# Designing a minibinder for a Thalassospira biotin/lipoyl-containing protein

The target is a biotin/lipoyl-containing protein from an unclassified Thalassospira.

Target sequence: MNQRGGTYNVNMPNFGNLGTYSVVEIFVQPGQVVAVEQPLLTVEANKTSSEVSAPVQGVVGTIMVSVGDEVYSGACVMTINT

Starting binder: PSDEELIRAMRIIFNMVFKKTRRKRLIYERSFRELARRGYEPSLPQEAILYRLIRELIREKMA

The two are predicted to dock like this:
Amino acid sequence: MNQRGGTYNVNMPNFGNLGTYSVVEIFVQPGQVVAVEQPLLTVEANKTSSEVSAPVQGVVGTIMVSVGDEVYSGACVMTINT
Amino acid sequence: PSDEELIRAMRIIFNMVFKKTRRKRLIYERSFRELARRGYEPSLPQEAILYRLIRELIREKMA
């Protein structure tokens, strides 16, 4: 059975740092339509800034992080409803 | 508009925006705002192309 639509979990990628990343800025809001590759938020570790971009197009659902939060690679940072 | 038209327009817009700010959120936001102001209406797949373009331009200029 092919599934169409649903909820996609956007997870913190592995940027190479073994510790946590601090959430620096969130670019989107719940309910916002996003394209593939659209930046969603930035994180920082050891003075290095990285972007987390949308892996799928859809509508932002729940944002599970706030500016200043510490997150590990693999943590879910938000959902996208497809 | 064709992908090539949008890419050409966004390169011009990026250069204008990048002269005014180095904040990544503002670069993306203002670039897409200016594209819309000029009357371009990219599809969602075309927006993905433009987001990749801006990310690559930022990487090149801010390396």
């Amino acid at each position: 059975m092919n599934q169409r639509g649903g909820t996609y979990n956007v997870n913190m990628p592995n940027f190479g740092n073994l510790g946590t990343y601090s959430v620096v800025e969130i670019f989107v809001q719940p309910g916002q339509v996003v394209a593939v590759e659209q930046p969603l938020l930035t994180v920082e570790a050891n003075k290095t800034s990285s972007e987390v971009s949308a892996p799928v197009q859809g509508v932002v659902g729940t944002i599970m992080v706030s500016v200043g939060d510490e997150v590990y690679s693999g943590a879910c940072v938000m959902t996208i409803n497809t | 508009p064709s992908d090539e038209e949008l890419i050409r327009a966004m390169r011009i817009i990026f250069n204008m925006v990048f002269k005014k700010t180095r904040r990544k959120r503002l670069i993306y936001e203002r670039s897409f705002r200016e594209l819309a102001r000029r009357g371009y209406e990219p599809s969602l797949p075309q927006e993905a192309i433009l987001y990749r373009l801006i990310r690559e331009l930022i990487r090149e200029k801010m390396a």

All structures and outcomes here are computed predictions, with no measured affinities behind them.

## The acidic residues and the Ala35–Pro39 loop

Round 1 applies p.Arg23His + p.Arg55Glu to the starting binder, the first template. Its Arg23, in a loop, forms a salt bridge with target Glu25, and its Arg55, on helix 3, forms one with target Glu37. Predicted affinity is far lower, and no reliable pose emerges. Histidine is mostly neutral and glutamate would repel Glu37, so lost charge pairing is a likely cause.

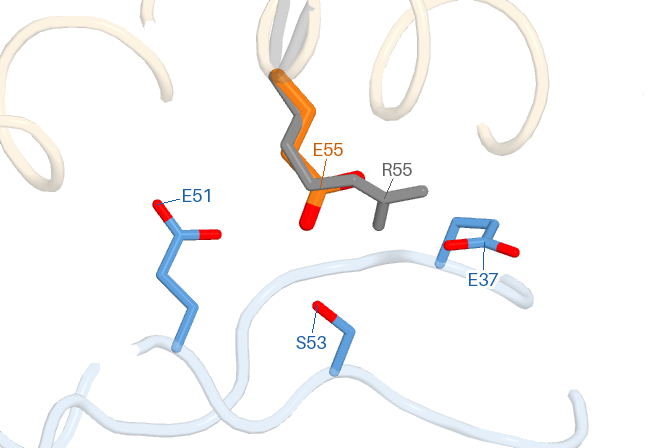
The p.Arg55Glu replacement overlaid on the template pose near target Glu37, Glu51 and Ser53, with the old side chain gray, the new one orange and target residues blue. Throughout, dashed lines are the polar contacts of just the one model drawn; the description keeps to bonds found in a majority of the models.

In round 2, p.Tyr51Thr replaces a helix 3 tyrosine that lies against target Ala35, Glu37, Gln38 and Pro39 and hydrogen-bonds to Gln38. The modelled interface deteriorates sharply, leaving the binder's placement uncertain. Threonine is probably too short to cover this loop or reach Gln38.

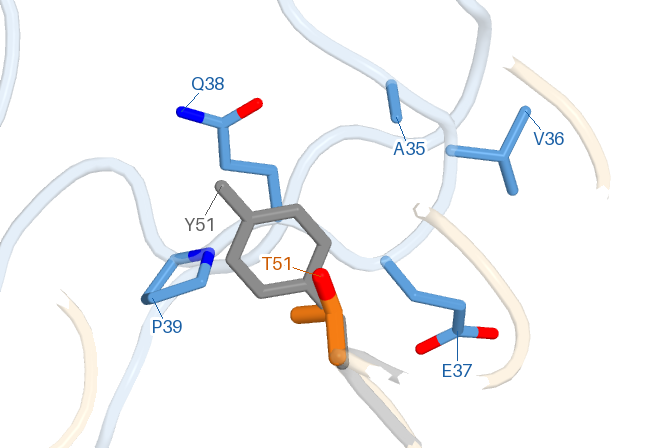
Overlay of p.Tyr51Thr on the template pose beside target Ala35 through Pro39.

Round 3, p.Lys24Gly + p.Tyr51His, changes the same tyrosine along with a helix 2 lysine that rests on target Glu51. The variant ranks far lower and has no dependable pose. Glycine may loosen the helix, and histidine's smaller ring may fit the target loop poorly.

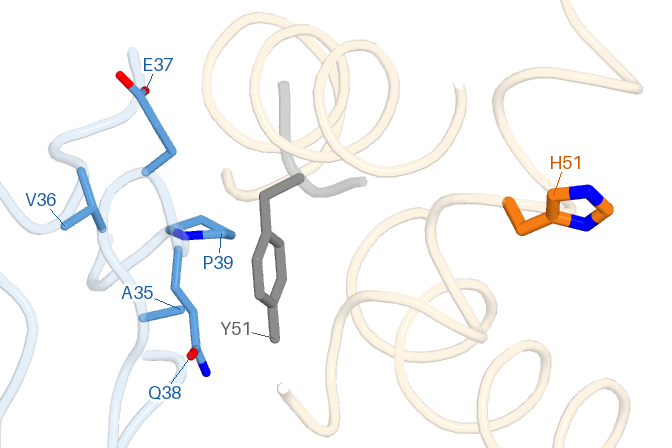
Overlay of p.Tyr51His on the template pose beside target Ala35 through Pro39.

## The strand surface around Phe27 and its neighbors

Round 4 tests p.Arg25Ile on helix 2, where the arginine leans on target Glu25 and Phe27 and makes a salt bridge with Glu25. This is predicted to diminish binding greatly, and the model cannot settle on a pose. Isoleucine offers nonpolar surface but lacks arginine's reach and charge, which probably both matter here.

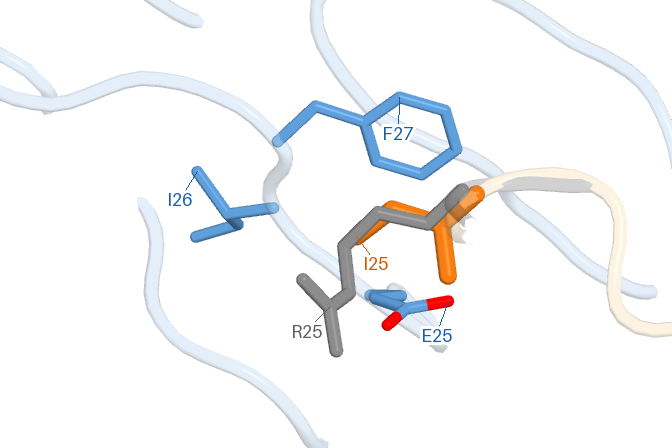
Overlay of p.Arg25Ile on the template pose near target Glu25, Ile26 and Phe27.

Round 5 combines p.Leu44Ser + p.Tyr51Phe. On helix 3, Leu44 nestles against target Val33, Ala35 and Gln57, while Tyr51 covers the loop around target Gln38. The pair is expected to reduce affinity severely, with no trustworthy pose. Serine gives up hydrophobic bulk and phenylalanine lacks the hydrogen-bonding hydroxyl; either loss could be responsible.

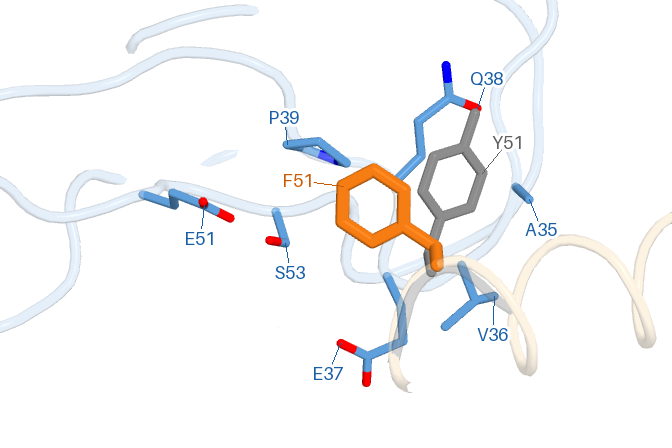
Overlay of p.Tyr51Phe on the template pose with target Ala35 through Pro39, Glu51 and Ser53.

In round 6, p.Lys24Leu stands alone, replacing the lysine that lies against target Glu51. The modelled interface improves, and this becomes the template. Leu24 now packs against target Phe27. The lysine made no salt bridge, so little is apparently lost by trading its charge for a nonpolar, helix-friendly side chain beside an aromatic ring.

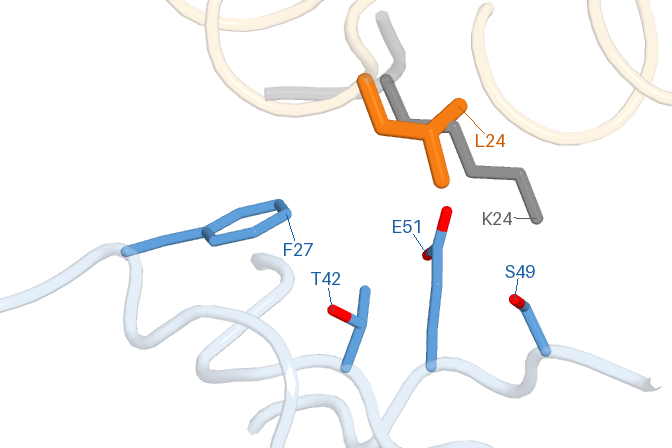
The p.Lys24Leu replacement among target Phe27, Thr42, Ser49 and Glu51.

## Around Glu37 and beyond the contact surface

Round 7 makes p.Arg25Met + p.Arg52Met + p.Arg55Lys. In this template, binder Arg25 pairs with target Glu25, and Arg52 on helix 3 with target Glu37. Arg55 forms salt bridges with target Glu37 and Glu51 and hydrogen-bonds to Ser53 and the Glu37 backbone. Predicted affinity is much lower, and no convincing pose remains. Methionine cannot form salt bridges, and lysine probably cannot serve as many partners as arginine's broad guanidinium group.

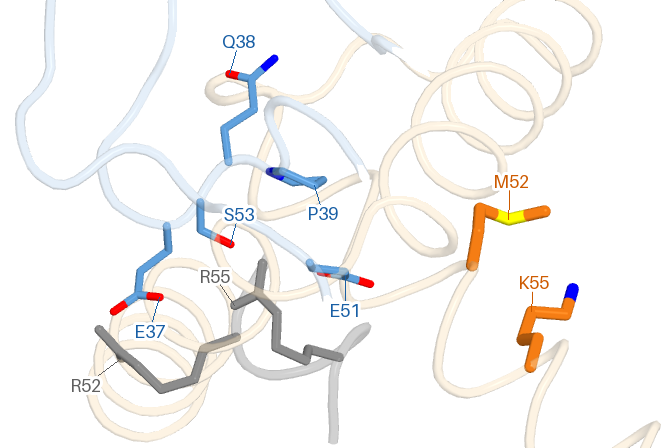
Overlay of p.Arg55Lys and p.Arg52Met on the template pose near target Glu37, Glu51 and Ser53.

Round 8, p.Glu41Arg + p.Pro45Ala, alters a loop residue and a proline early in helix 3, neither in steady contact with the target. The design ranks far lower and cannot be placed reliably. The contacts do not explain this.

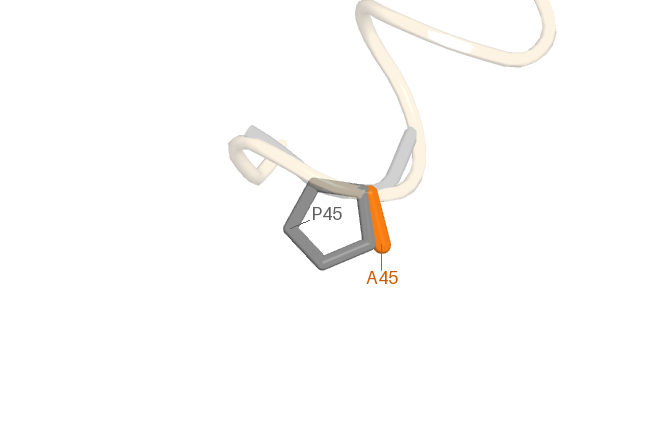
Overlay of p.Pro45Ala on the template pose, with no target residue close enough to draw.

Round 9 introduces p.Met16Glu + p.Arg33Ala on helices 1 and 2, again at positions without a lasting target contact. Predicted affinity is higher, and both replacements join the template. Neither new residue engages the target. An effect on the binder's own fold or charge is possible, but the contacts offer no explanation.

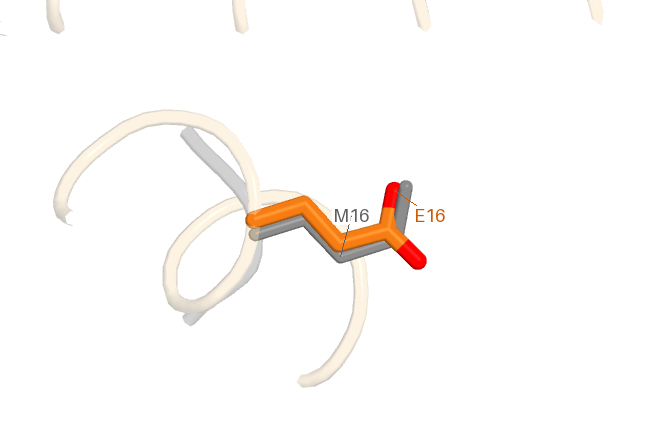
The p.Met16Glu replacement, with no target residue close enough to draw.

Round 10 tries p.Arg55Tyr, replacing the arginine that links target Glu37, Glu51 and Ser53. This is predicted to diminish binding drastically, and the pose becomes uncertain. Tyrosine can donate a hydrogen bond, but its rigid, neutral ring presumably cannot hold neighboring carboxylates as arginine does.

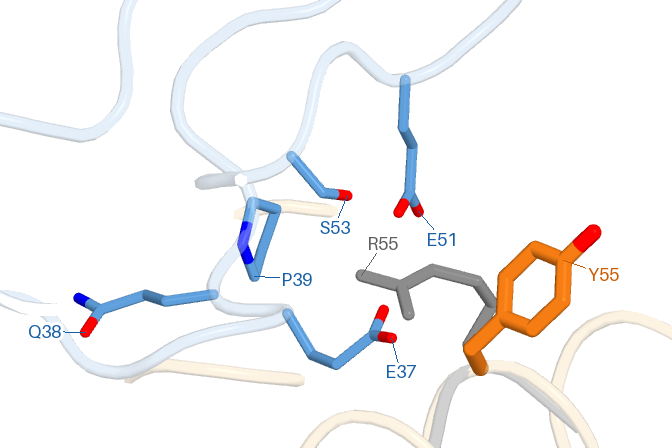
Overlay of p.Arg55Tyr on the template pose near target Glu37, Glu51 and Ser53.

## Along helix 3 and its preceding loop

Round 11 brings p.Glu41Arg + p.Pro42Ala + p.Pro45Ala, where none of the old residues holds a steady target contact. Predicted affinity is essentially unchanged, and the template stays. The new residues make no lasting contacts either. The round 8 replacements are thus tolerated here, perhaps because of Ala42 or the updated template.

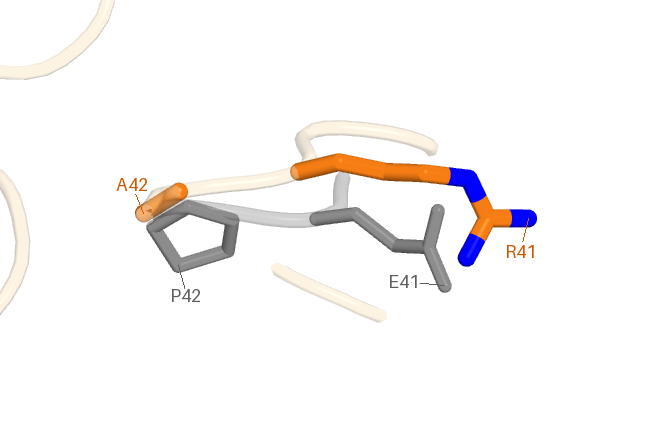
The p.Glu41Arg and p.Pro42Ala replacements, with no target residue close enough to draw.

Round 12 is p.Leu44Phe + p.Glu47Ile + p.Arg52Ile. Binder Leu44 sits against target Val33, Ala35 and Gln57, Glu47 grazes target Ala35, and Arg52 pairs with target Glu37. The modelled interface deteriorates badly. Phe44 keeps only Gln57, Ile47 still just brushes Ala35, and Ile52 touches Glu37 without a salt bridge. Binder Tyr51 also leaves Ala35, while Arg55 loses its bonds to target Glu51 and the Glu37 backbone. These losses suggest that helix 3 shifts, possibly pushed by the bulkier phenylalanine.

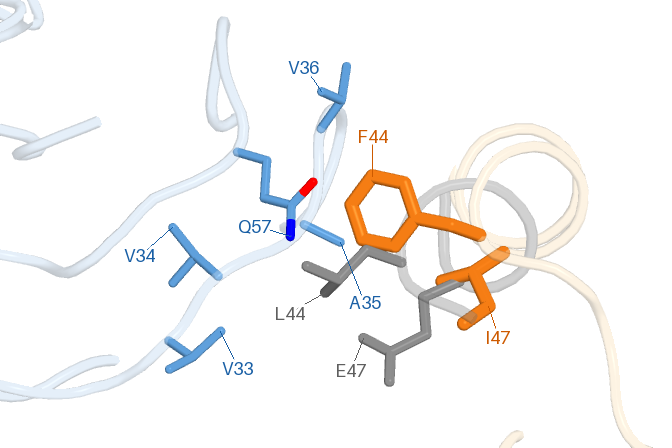
The p.Leu44Phe and p.Glu47Ile replacements near target Val33 through Val36 and Gln57.

Round 13 applies p.Pro42Ala + p.Glu56Arg + p.Ile58Arg to the loop and the far end of helix 3, at residues lacking steady target contacts. The set is expected to enhance affinity and is carried forward. Arg58 just reaches target Glu51, while Ala42 and Arg56 form no lasting contacts. Added positive charge may suit this acidic surface, though no replacement can be credited individually.

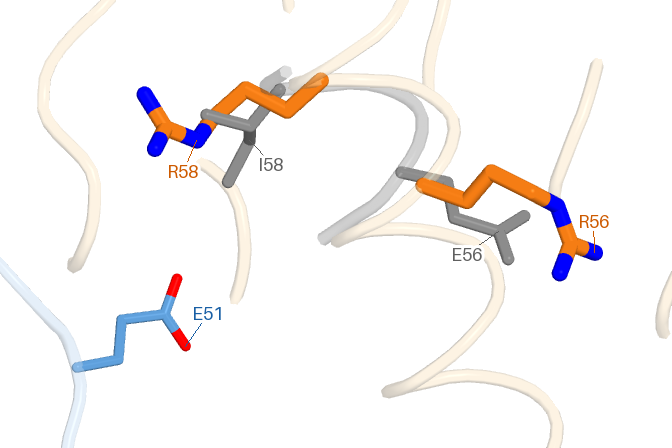
The p.Ile58Arg and p.Glu56Arg replacements with target Glu51.

## Between Phe27 and Glu51

In round 14, p.Leu24His + p.Arg25Asp + p.Arg55Asn replaces the leucine now touching target Phe27 and Glu51, the arginine paired with target Glu25, and the arginine spanning target Glu37 and Glu51. Predicted affinity is far lower, with no credible pose. Aspartate likely repels Glu25, asparagine is short and neutral, and histidine is more polar than leucine.

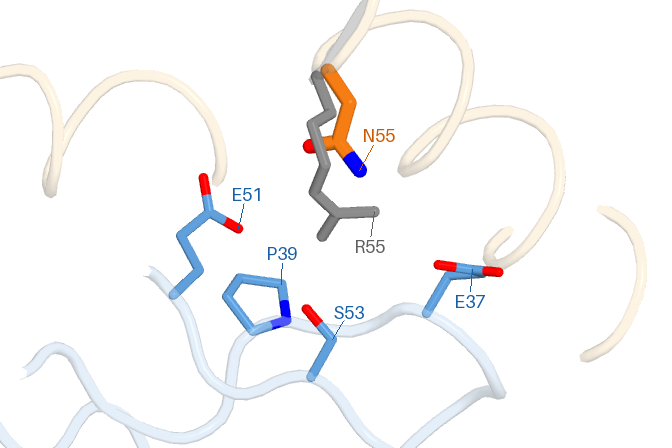
Overlay of p.Arg55Asn on the template pose near target Glu37, Pro39, Glu51 and Ser53.

Round 15, p.Leu24Val + p.Tyr51Met, changes the binder's contacts with target Phe27 and Glu51 and with the loop around target Gln38. The variant ranks much lower, and its placement is unresolved. Valine is shorter than leucine and less suited to a helix, while methionine lacks tyrosine's ring and hydroxyl, so both sites may suffer.

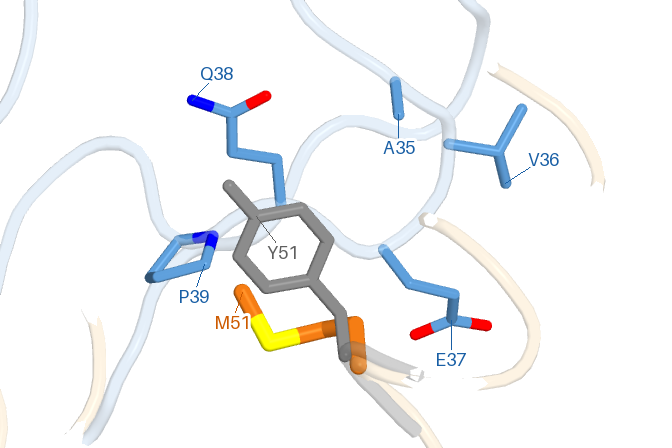
Overlay of p.Tyr51Met on the template pose beside target Ala35 through Pro39.

Round 16 makes p.Arg23Ser + p.Leu24Arg + p.Arg58Ile. By now binder Arg23 has no steady contact, Leu24 lies against target Phe27 and Glu51, and Arg58 skims Glu51. This is expected to reduce affinity substantially. Arg24 keeps Phe27 and gains a salt bridge with Glu51, while Ser23 and Ile58 make no stable contacts. However, binder Leu44 loses target Val33 and Ala35, and Tyr51 loses Ala35. The new bridge may come at the cost of tilting helix 3 off its hydrophobic patch.

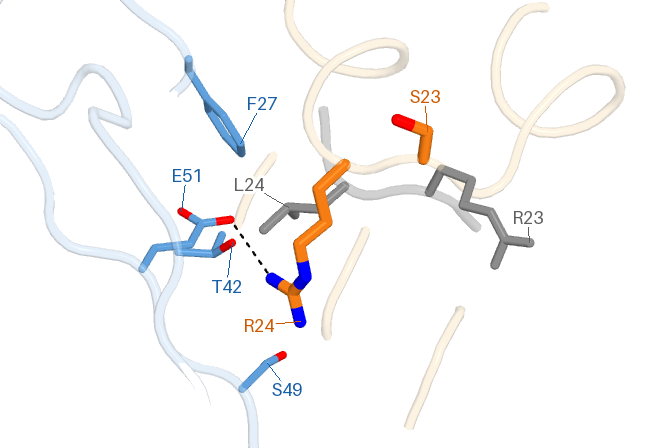
The p.Leu24Arg and p.Arg23Ser replacements near target Phe27, Thr42, Ser49 and Glu51.

Round 17 tests p.Lys19Arg + p.Leu24Lys + p.Pro45Ala. Lys19 on helix 1 has no steady contact, Leu24 rests on target Phe27 and Glu51, and Pro45 lightly touches target Gln57. The modelled interface deteriorates steeply, and no reliable pose is found. Undoing round 6 probably contributes, but the starting binder holds a pose with Lys24, so the other replacements may matter too.

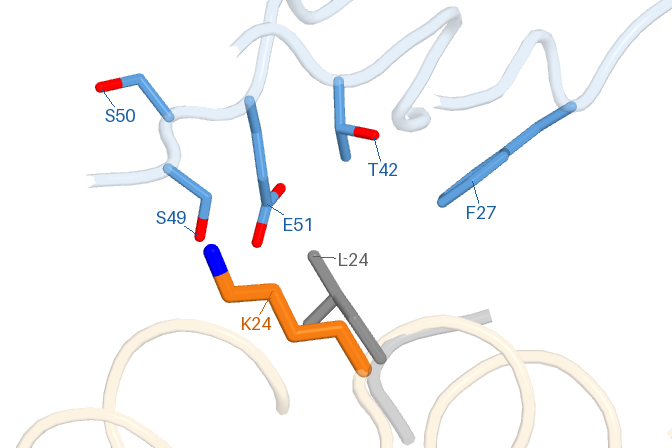
Overlay of p.Leu24Lys on the template pose near target Phe27, Thr42, Ser49 and Glu51.

## What the target wants from a binder

The best design is the round 13 template, carrying p.Met16Glu + p.Lys24Leu + p.Arg33Ala + p.Pro42Ala + p.Glu56Arg + p.Ile58Arg. It ranks far higher than the start, and its interface is predicted with confidence.

Final binder: PSDEELIRAMRIIFNEVFKKTRRLRLIYERSFAELARRGYEASLPQEAILYRLIRRLRREKMA

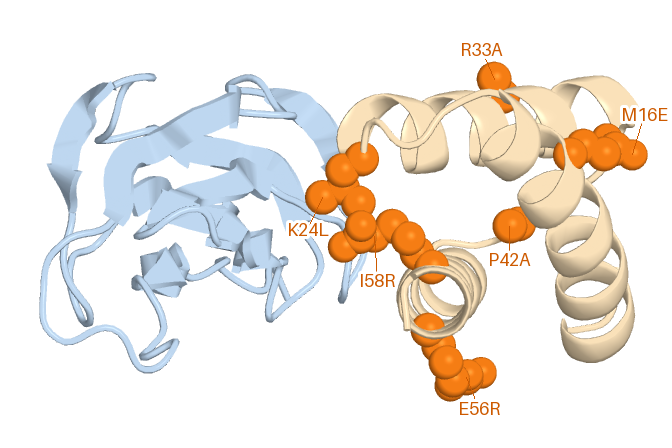
The final complex, with the target pale blue, the binder pale orange and side chains that differ from the start as orange spheres.

The predictions favor arginines facing the target's glutamates, flanked by well-fitted nonpolar packing. On helix 2, they favor leucine at binder position 24 against target Phe27, and arginine at 25 for both Phe27 and Glu25. On helix 3, they favor tyrosine at 51 over the target's Ala35–Pro39 loop, and arginine at 55 to link target Glu37, Glu51 and Ser53. Single replacements support each of these choices.

Leucine at 44, against target Val33, Ala35 and Gln57, also appears preferred, though it is only changed in combination. Binder Tyr28, touching target Pro39 and hydrogen-bonding to Glu51, and Ala48, against target Val36, complete the interface but are never varied.

The predictions argue against shrinking Tyr51, making position 25 or 55 neutral or acidic, and gaining a salt bridge at the expense of helix 3 packing. Replacements away from the contact surface can shift predicted affinity either way, so each needs checking in its own template.